# Fitting a minibinder to a stress-response A/B barrel protein

The surface covered by the binder was mostly helical, with exposed loops on one side and a stretch of β-sheet on the other. It belonged to a stress-response A/B barrel domain-containing protein from Aspergillaceae, and the starting design was an 88-residue minibinder.

Target sequence: MPVYHVVLFRLKQGVTPAQLANWTKISQAMVGQIPGLRSLKTNPPLPISVPRAKGFDMGLVAILDKKEDVAVYAAHPAHLEVHKLREELCEDTLAYDLEFEE

Starting binder: GLTVNPNDSPDVLAEKALRLFERAQRIAANIDRADRTRDARSAEIAAALYRAIELLSIIEYRNRRGEGIRRMSRRSRRIYRFLASAFV

A model of the two together, with the target as the first chain:
């Protein structure tokens, strides 16, 4: 049963497009490095969503093979680098994991 | 080991949680994508992380009672904050 790892981010003031591009690049590179990480996508919200986004200005959806892989993802050294950069760029986060049948 | 003593301080709990997280990291770092034992290793990682979360929950409970994060050393507060955000 795959898991959708959903994260919404509120960016700190002054975060640049170059910082976001670098963060996106290393986040997407985790797919080739972390077992059980099937895909990862991250982008700002669509303009139509912004009035209801409650100030969250980036979103991430990762697909994991199964619920046990959430722990592998969280502990993996490749995720540590992404986690450190997230702490630098983000004021706040909201995270949610959703399990589905295939 | 990492047995929780009823009298463990928040500093001791933070250090035990860090050791559990570091064990989980070592296991995760050694998983090969072709590894036939991946499911067993994933379960070991999950067990270590969930145990660490239990220790953080005890620290959080003590914080609500005035015995928690504000009474920790600078190092232990840093450990707690890092581990509490590690799942994002």
């Amino acid at each position: 049963m795959p898991v959708y790892h959903v994260v919404l981010f509120r960016l700190k003031q002054g975060v640049t497009p170059a910082q976001l591009a670098n963060w996106t690049k290393i986040s997407q590179a985790m797919v080739g490095q972390i077992p059980g990480l099937r895909s990862l996508k991250t982008n700002p919200p669509l303009p139509i969503s912004v009035p209801r986004a409650k100030g969250f200005d980036m979103g991430l959806v990762a697909i994991l093979d199964k619920k046990e892989d959430v722990a592998v993802y969280a502990a993996h050294p490749a995720h540590l680098e992404v986690h450190k950069l997230r702490e630098e760029l983000c004021e706040d986060t909201l995270a949610y994991d959703l399990e589905f049948e295939e | 080991g990492l047995t929780v003593n009823p009298n463990d301080s928040p500093d001791v709990l933070a250090e035990k949680a860090l050791r559990l997280f570091e064990r989980a990291q070592r296991i995760a770092a050694n998983i090969d994508r072709a590894d036939r034992t991946r499911d067993a290793r994933s379960a070991e990682i999950a067990a270590a992380l969930y145990r660490a979360i239990e220790l953080l929950s005890i620290i959080e409970y003590r914080n609500r009672r005035g015995e928690g994060i504000r009474r920790m050393s600078r190092r232990s507060r840093r450990i707690y904050r890092f581990l509490a955000s590690a799942f994002v």

Binder helices 1 and 2 lay across a patch of small, nonpolar target residues: Ala71, Val72, Ala75 and Pro77. The loop between those helices met the target's Pro35, beside its charged rim of Asp65, Lys66, Glu68 and Asp69. Binder helix 4 rested on target Leu80 and His83, and the tail beyond it reached the sheet.

Nothing was measured in a laboratory: all structures and outcomes were computed. Each trial altered the current lead, meaning the best design up to that point.

## The connecting loop, helix 2 and their surroundings

Trial 1 combined R33A and S42I. Binder Arg33 had hydrogen-bonded to the backbone of target Ile34, and binder Ser42 had rested against target Glu68. The pair was predicted to be deleterious and was dropped. Ile42 reached target Val72 as well as Glu68, but Ala33 made no lasting contact, and the binder lost a salt bridge to target Asp65 and a hydrogen bond to target His79. The extra packing probably did not repay these polar losses.

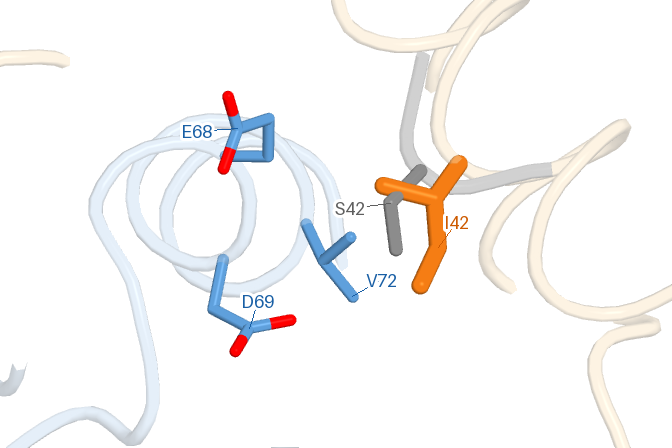
S42I beside target Glu68, Asp69 and Val72, with the old side chain gray, the new one orange and target residues blue. The close-ups each come from a single predicted structure, whose polar contacts are dashed; the text follows the consensus of the predictions, so the two can differ.

Trial 2 made I31V, at a residue lying against target Pro35, and S85D, at one hydrogen-bonded to target His83, Arg86 and Glu87. The result was predicted to be neutral, and the starting design stayed. Val31 still met the proline. Asp85 kept the backbone hydrogen bonds but not those of the serine side chain, suggesting that the latter were dispensable here.

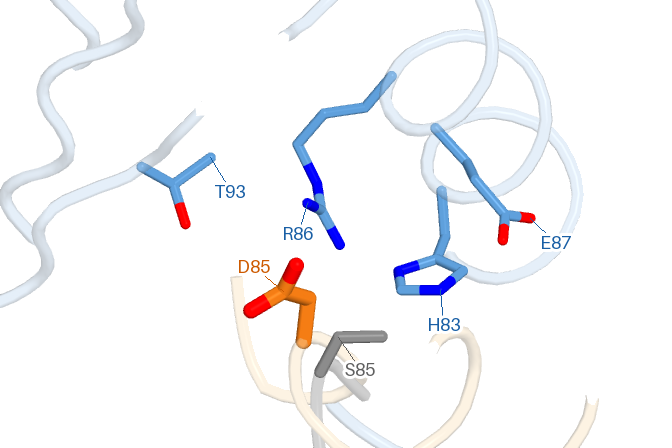
S85D among target His83, Arg86, Glu87 and Thr93.

In trial 3, A28R replaced an alanine seated on target Ala75, while R33F removed the arginine bonded to target Ile34. The modelled interface deteriorated sharply. The binder could no longer be placed reliably, so there were no new contacts to read. A long, charged arginine may have been hard to accommodate where a methyl group had fitted.

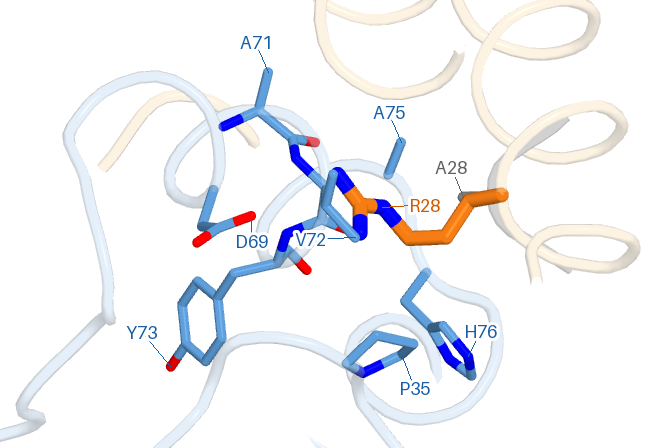
A28R laid onto the earlier design's pose, near target Val72, Ala75 and His76.

Trial 4 paired R38Y with I45W. Binder Arg38 had formed salt bridges with target Asp65 and Asp69, and binder Ile45 had covered target Ala71 and Val72. Predicted affinity was far lower, and no dependable binding mode emerged. Either the lost charge or an indole wedged between closely packed helices could have been responsible.

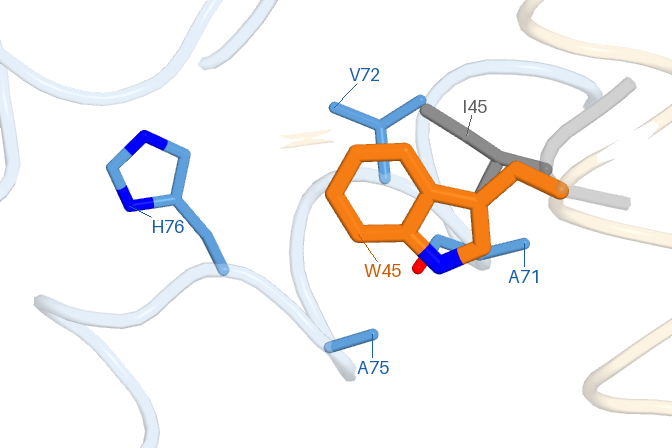
I45W with target Ala71, Val72, Ala75 and His76.

Trial 5 brought together A28H, S42K and V88L. The alanine had touched target Ala75, the serine target Glu68, and the terminal valine target Val7, Arg86 and Thr93. These replacements were expected to hurt severely, and the binder's position became uncertain. Each enlarged a side chain already in contact, making crowding a plausible cause.

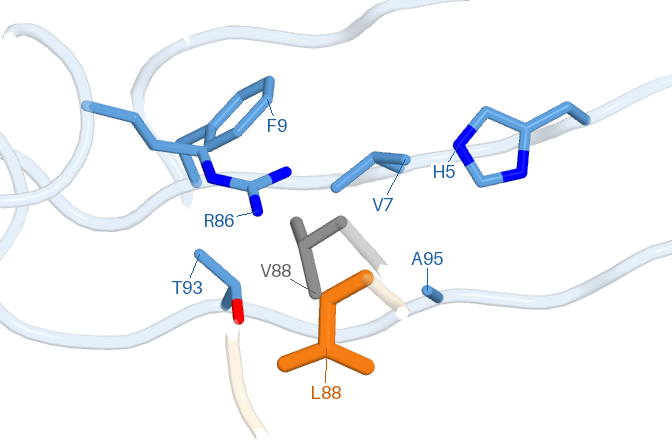
V88L near target His5, Val7, Arg86 and Thr93.

Trial 6 introduced I31L and R33L, in the loop that met target Pro35 and Ile34, along with S42M and I45T, on the helical face against target Glu68, Ala71 and Val72. The set was predicted to be highly damaging and gave no trustworthy complex. Threonine would have put a hydroxyl against a nonpolar patch, although any of the other changes could have contributed.

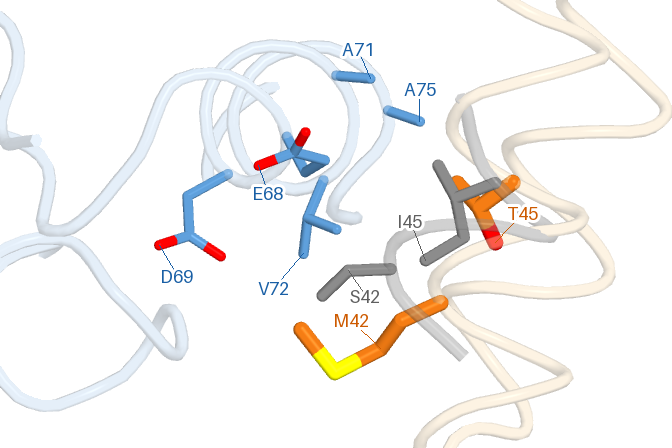
S42M and I45T opposite target Glu68, Ala71 and Val72.

Trial 7 used I31L again, at the contact with target Pro35, now with A52M, at a position with no persistent target contact. The modelled interface improved, and this variant became the current lead. Leu31 spanned target Pro35 and Val72, whereas Met52 stayed out of the interface. The leucine's wider reach offered a likely explanation, though an effect of methionine within the binder could not be excluded.

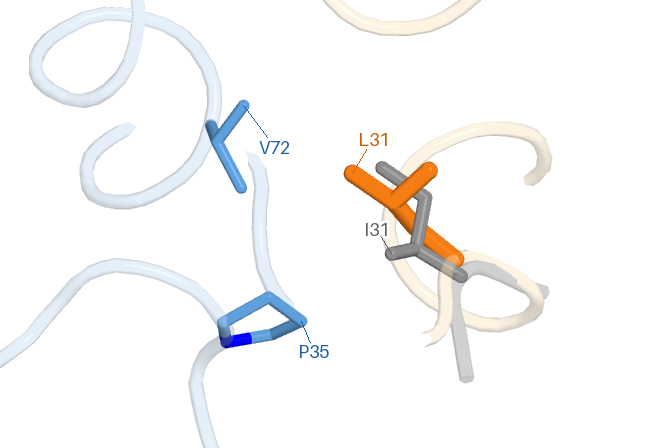
I31L next to target Pro35 and Val72.

## Along the target's helices

Trial 8 comprised D32L, A46V and S85H. The aspartate had only brushed target Pro35 and the alanine target Ala71, while the serine had hydrogen-bonded to target His83, Arg86 and Glu87. Predicted affinity was lower than for the current lead. Val46 settled against target Ala71, but Leu32 found no partner, His85 lacked the bond to target His83, and the tail lost its bond to target His79. The bulkier histidine may have shifted the binder's C-terminal end.

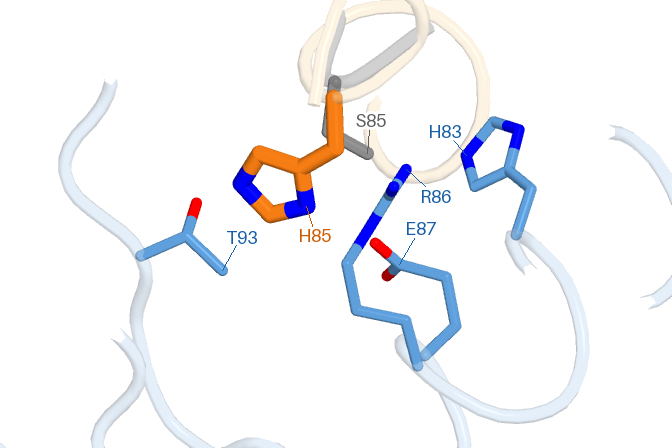
S85H with target His83, Arg86, Glu87 and Thr93.

Trial 9 tested D39N, I45F and A86L. The aspartate had paired with target Lys66, the isoleucine had sat on target Ala71 and Val72, and the alanine had grazed target Ala74, His79 and His83. The combination was predicted to be strongly deleterious, with no well-defined docking. It removed a charge partner and added bulk at separate sites, any of which might have unseated the binder.

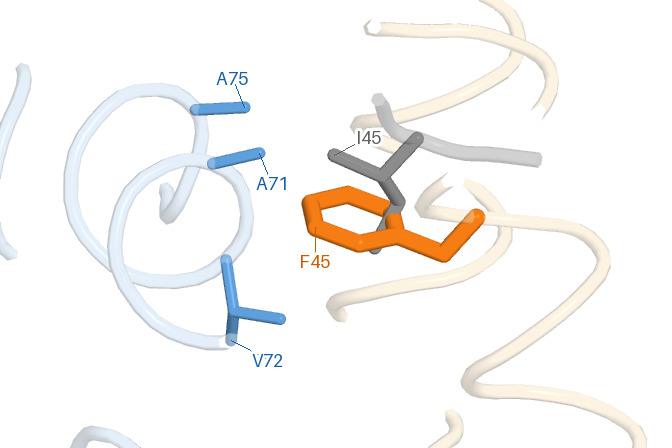
I45F facing target Ala71, Val72 and Ala75.

In trial 10, A24V changed a residue at the edge of target Ala75, and R38P one salt-bridged to target Asp69. Predicted affinity was much lower, and the arrangement of the chains was unresolved. Proline cannot supply that salt bridge, and its constrained backbone may also have disturbed helix 2.

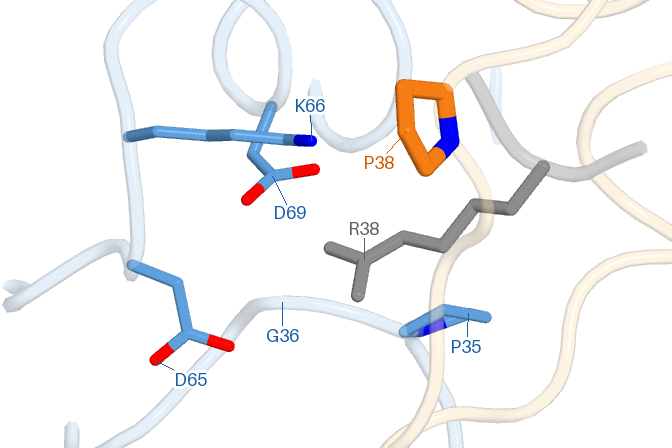
R38P laid onto the earlier design's pose, near target Asp65, Lys66 and Asp69.

Trial 11 revisited S42M and I45T, adding the reversal M52A. In the current lead, the serine had only skimmed target Glu68 and Val72, the isoleucine had pressed on target Ala71 and Val72, and the methionine had lacked a target partner. The modelled interface deteriorated greatly, leaving no reliable placement. The echo of trial 6 cast suspicion on the shared pair of replacements, without separating them.

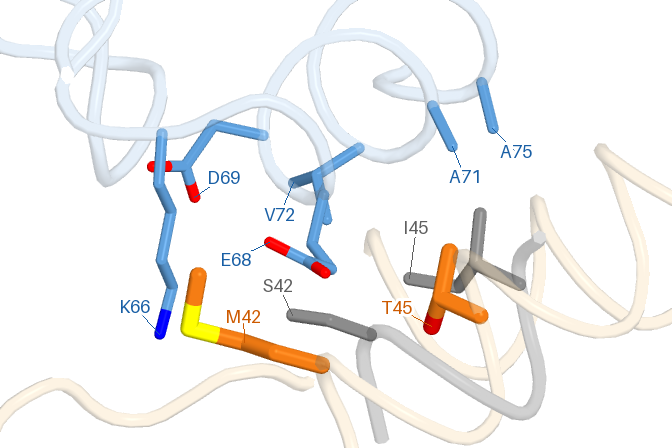
S42M and I45T alongside target Lys66, Glu68, Ala71 and Val72.

Trial 12 joined A24G, L49P and F82R. The alanine had lightly touched target Ala75, the leucine had leaned on target Ala71, and the phenylalanine had lain over target Leu80 and His83. This was expected to hurt badly, and no credible complex formed in the model. Glycine and proline both tend to destabilize helices, so damage to the fold may have compounded the loss of aromatic packing.

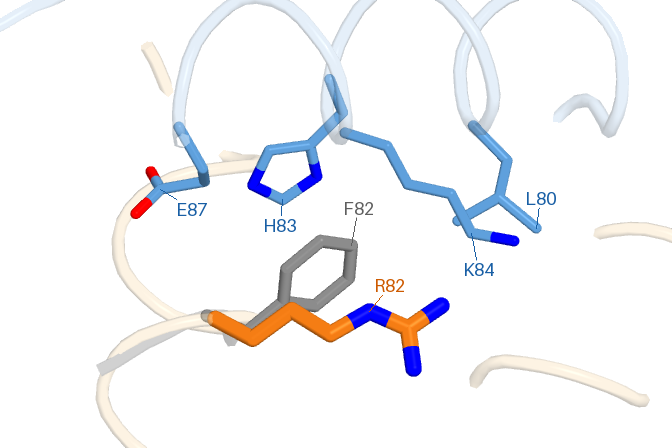
F82R laid onto the earlier design's pose, by target Leu80, His83, Lys84 and Glu87.

## Helix 4, the tail and the connecting loop

Trial 13 made R33Y, where the arginine had been in marginal contact with target Pro35, and F87S, where the ring had covered target Val70 and Ala74. The pair was predicted to be damaging. Tyr33 packed against the proline, but Ser87 made only glancing contact with target His5 and Ala74. Losing nonpolar surface in the tail probably outweighed any gain in the loop.

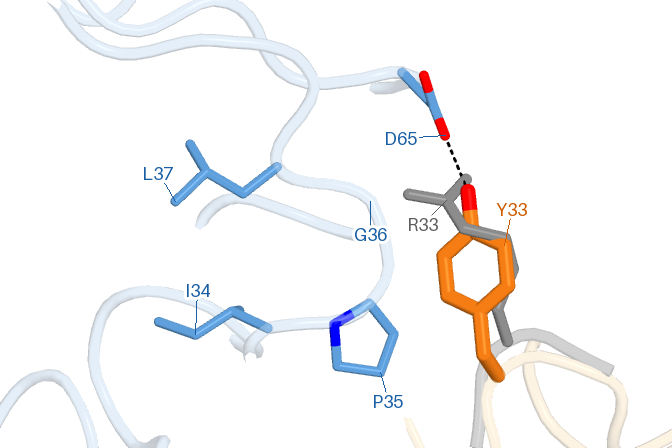
R33Y beside target Ile34, Pro35, Gly36 and Asp65.

Trial 14 replaced phenylalanines through F21M and F82S. The first had just reached target Ala74 and Ala75, and the second had rested on target Leu80 and His83. Predicted affinity was lower. Met21 had no stable contact, Ser82 scarcely reached target His83 and Glu87, and the tail lost contacts with target Val70 and His79. The ring at binder position 82 may therefore have helped to hold the tail in place.

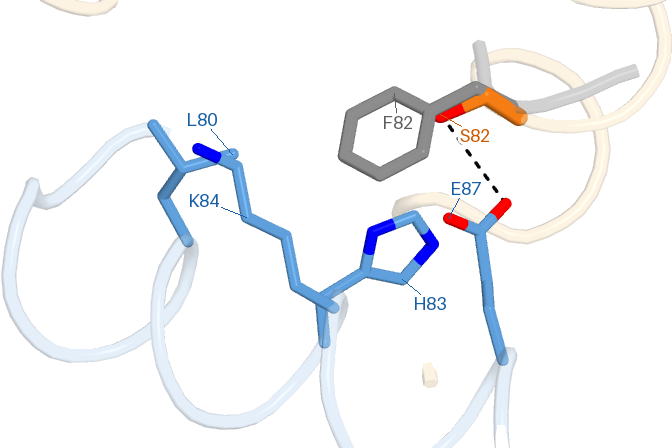
F82S with target Leu80, His83, Lys84 and Glu87.

Trial 15 combined F82W, F87W and V88A. Binder Phe82 had covered target Leu80 and His83, binder Phe87 target Val70 and Ala74, and binder Val88 target Val7, Arg86 and Thr93. The set was predicted to be advantageous and was carried forward. Trp82 extended to target Lys84 and Glu87, Trp87 held target Val70 and made a backbone hydrogen bond to target His5, and Ala88 still met target Val7 and Arg86. A smaller terminal residue may have made room for its larger neighbour, but no replacement was tested alone.

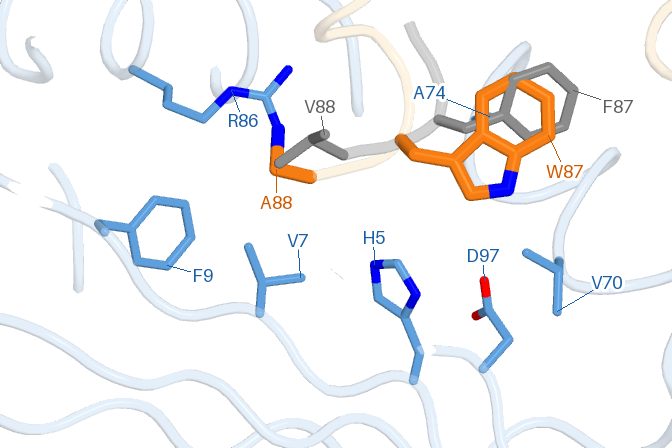
V88A and F87W among target His5, Val7, Val70 and Arg86.

Trial 16 coupled R62I, at a position outside the interface, with W82F, at the ring spanning target Leu80, His83, Lys84 and Glu87. The modelled interface deteriorated, and the current lead stood. Phe82 kept the same partners as tryptophan, while packing elsewhere on target Pro35, Glu68 and Ala75 was reduced. Contacts at the replaced positions did not explain the result.

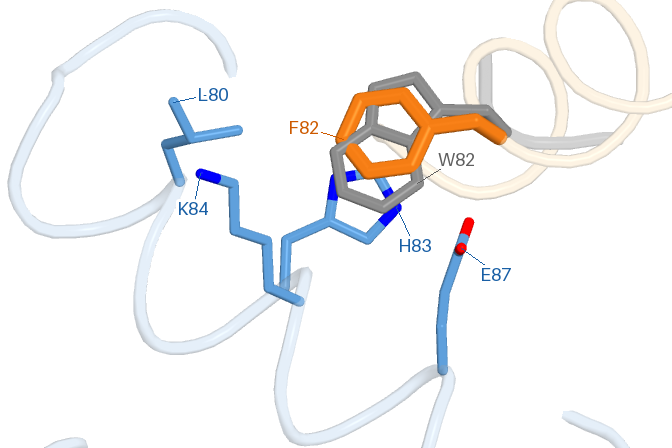
W82F against target Leu80, His83, Lys84 and Glu87.

Trial 17 altered the loop with L31Y and R33Q. The leucine had touched target Pro35 and Val72, and the arginine had lain against that proline while bonding to the backbone of target Ile34. The pair was predicted to be beneficial and entered the current lead. Tyr31 stayed on the proline, Gln33 hydrogen-bonded to target Asp65 and the backbone of target Gly36, and binder Ser42 gained a bond to target Lys66. Aromatic rings often sit well on proline, and the new polar contacts may also have helped.

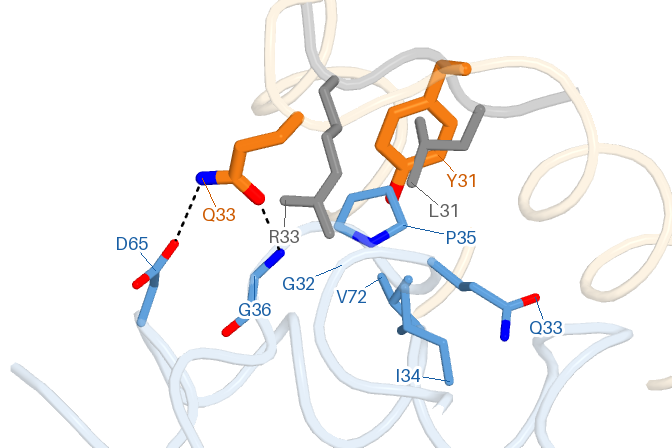
R33Q and L31Y around target Pro35, Gly36, Asp65 and Val72.

Trial 18 consisted of Q25L, Y61E, W82F and A86V. The glutamine had sat on target Ala75, the tyrosine had lacked a target partner, the tryptophan had covered target Leu80, His83, Lys84 and Glu87, and the alanine had brushed target Ala74, His79, His83 and Arg86. Predicted affinity was higher, and all were kept. Leu25 lay against target Pro77, Phe82 retained target Leu80 and His83, and Val86 remained peripheral. The new nonpolar contact with proline was a plausible contributor. Since W82F had now accompanied both a gain and a loss, either ring seemed workable.

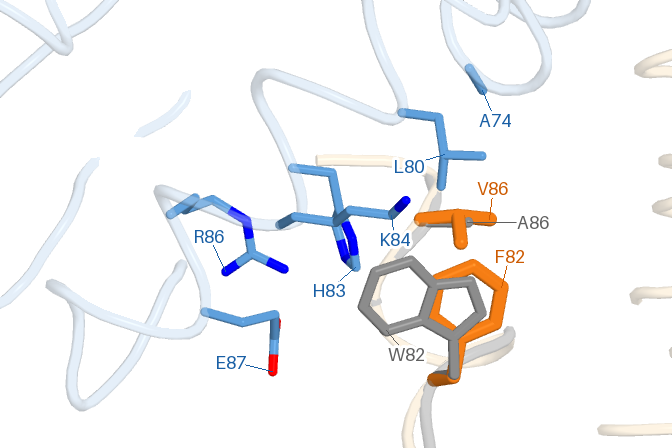
W82F and A86V near target Ala74, Leu80, His83 and Arg86.

Trial 19 made Q33S, D39Q, A46K and V86W. The glutamine had bonded to target Gly36, the aspartate had paired with target Lys66, the alanine had met target Glu68, and the valine had skimmed target Ala74, His79 and His83. The set was predicted to be severely damaging, and the binder had no convincing position. Removing polar partners while inserting large side chains probably disrupted the fit.

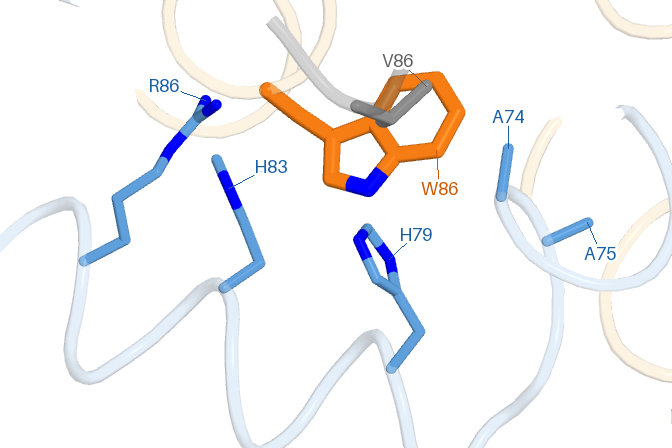
V86W beside target Ala74, His79, His83 and Arg86.

## The interface as a whole

The best design came from trial 18, with a predicted affinity far higher than that of the start and a confidently modelled interface. It carried Q25L, I31Y, R33Q, A52M, Y61E, A86V, F87W and V88A.

Final binder: GLTVNPNDSPDVLAEKALRLFERALRIAANYDQADRTRDARSAEIAAALYRMIELLSIIEERNRRGEGIRRMSRRSRRIYRFLASVWA

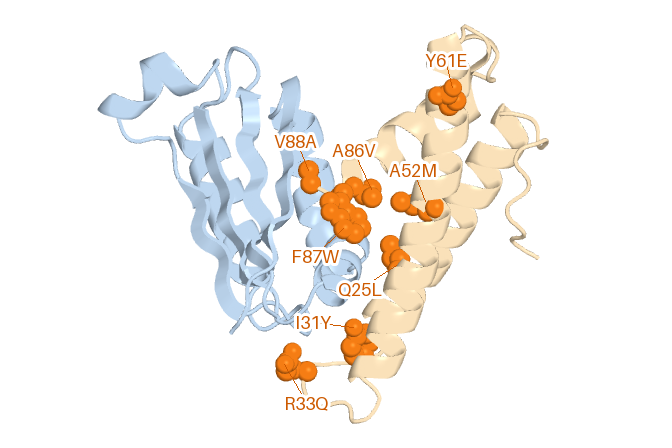
The final complex, with the target pale blue, the binder pale orange and side chains that differ from the start as orange spheres.

The predictions favored a close, nonpolar fit over the target's Ala71, Val72, Ala75 and Pro77 and their neighbours, supplied by binder Phe21, Leu25, Ile45 and Leu49, with small alanines at positions 28 and 29. At the rim they favored binder Tyr31 on target Pro35, a hydrogen-bonding side chain at position 33 for the target backbone, and binder Asp39 and Ser42 facing target Lys66. Toward the binder's C terminus, they favored an aromatic ring at 82 over target Leu80 and His83, a compact polar residue at 85, and tryptophan at 87 followed by a small residue. In the final model, that tryptophan covered target Val70, Ala71 and Ala74 and hydrogen-bonded to target His5 and Asp97.

Because replacements always came in groups, these preferences remained inferences. The predictions disfavored designs with large side chains at binder positions 28, 42 or 46, aromatic or polar substitutes for Ile45, serine in place of the rings at 82 or 87, loss of the charges at 38 or 39, or proline in helix 2.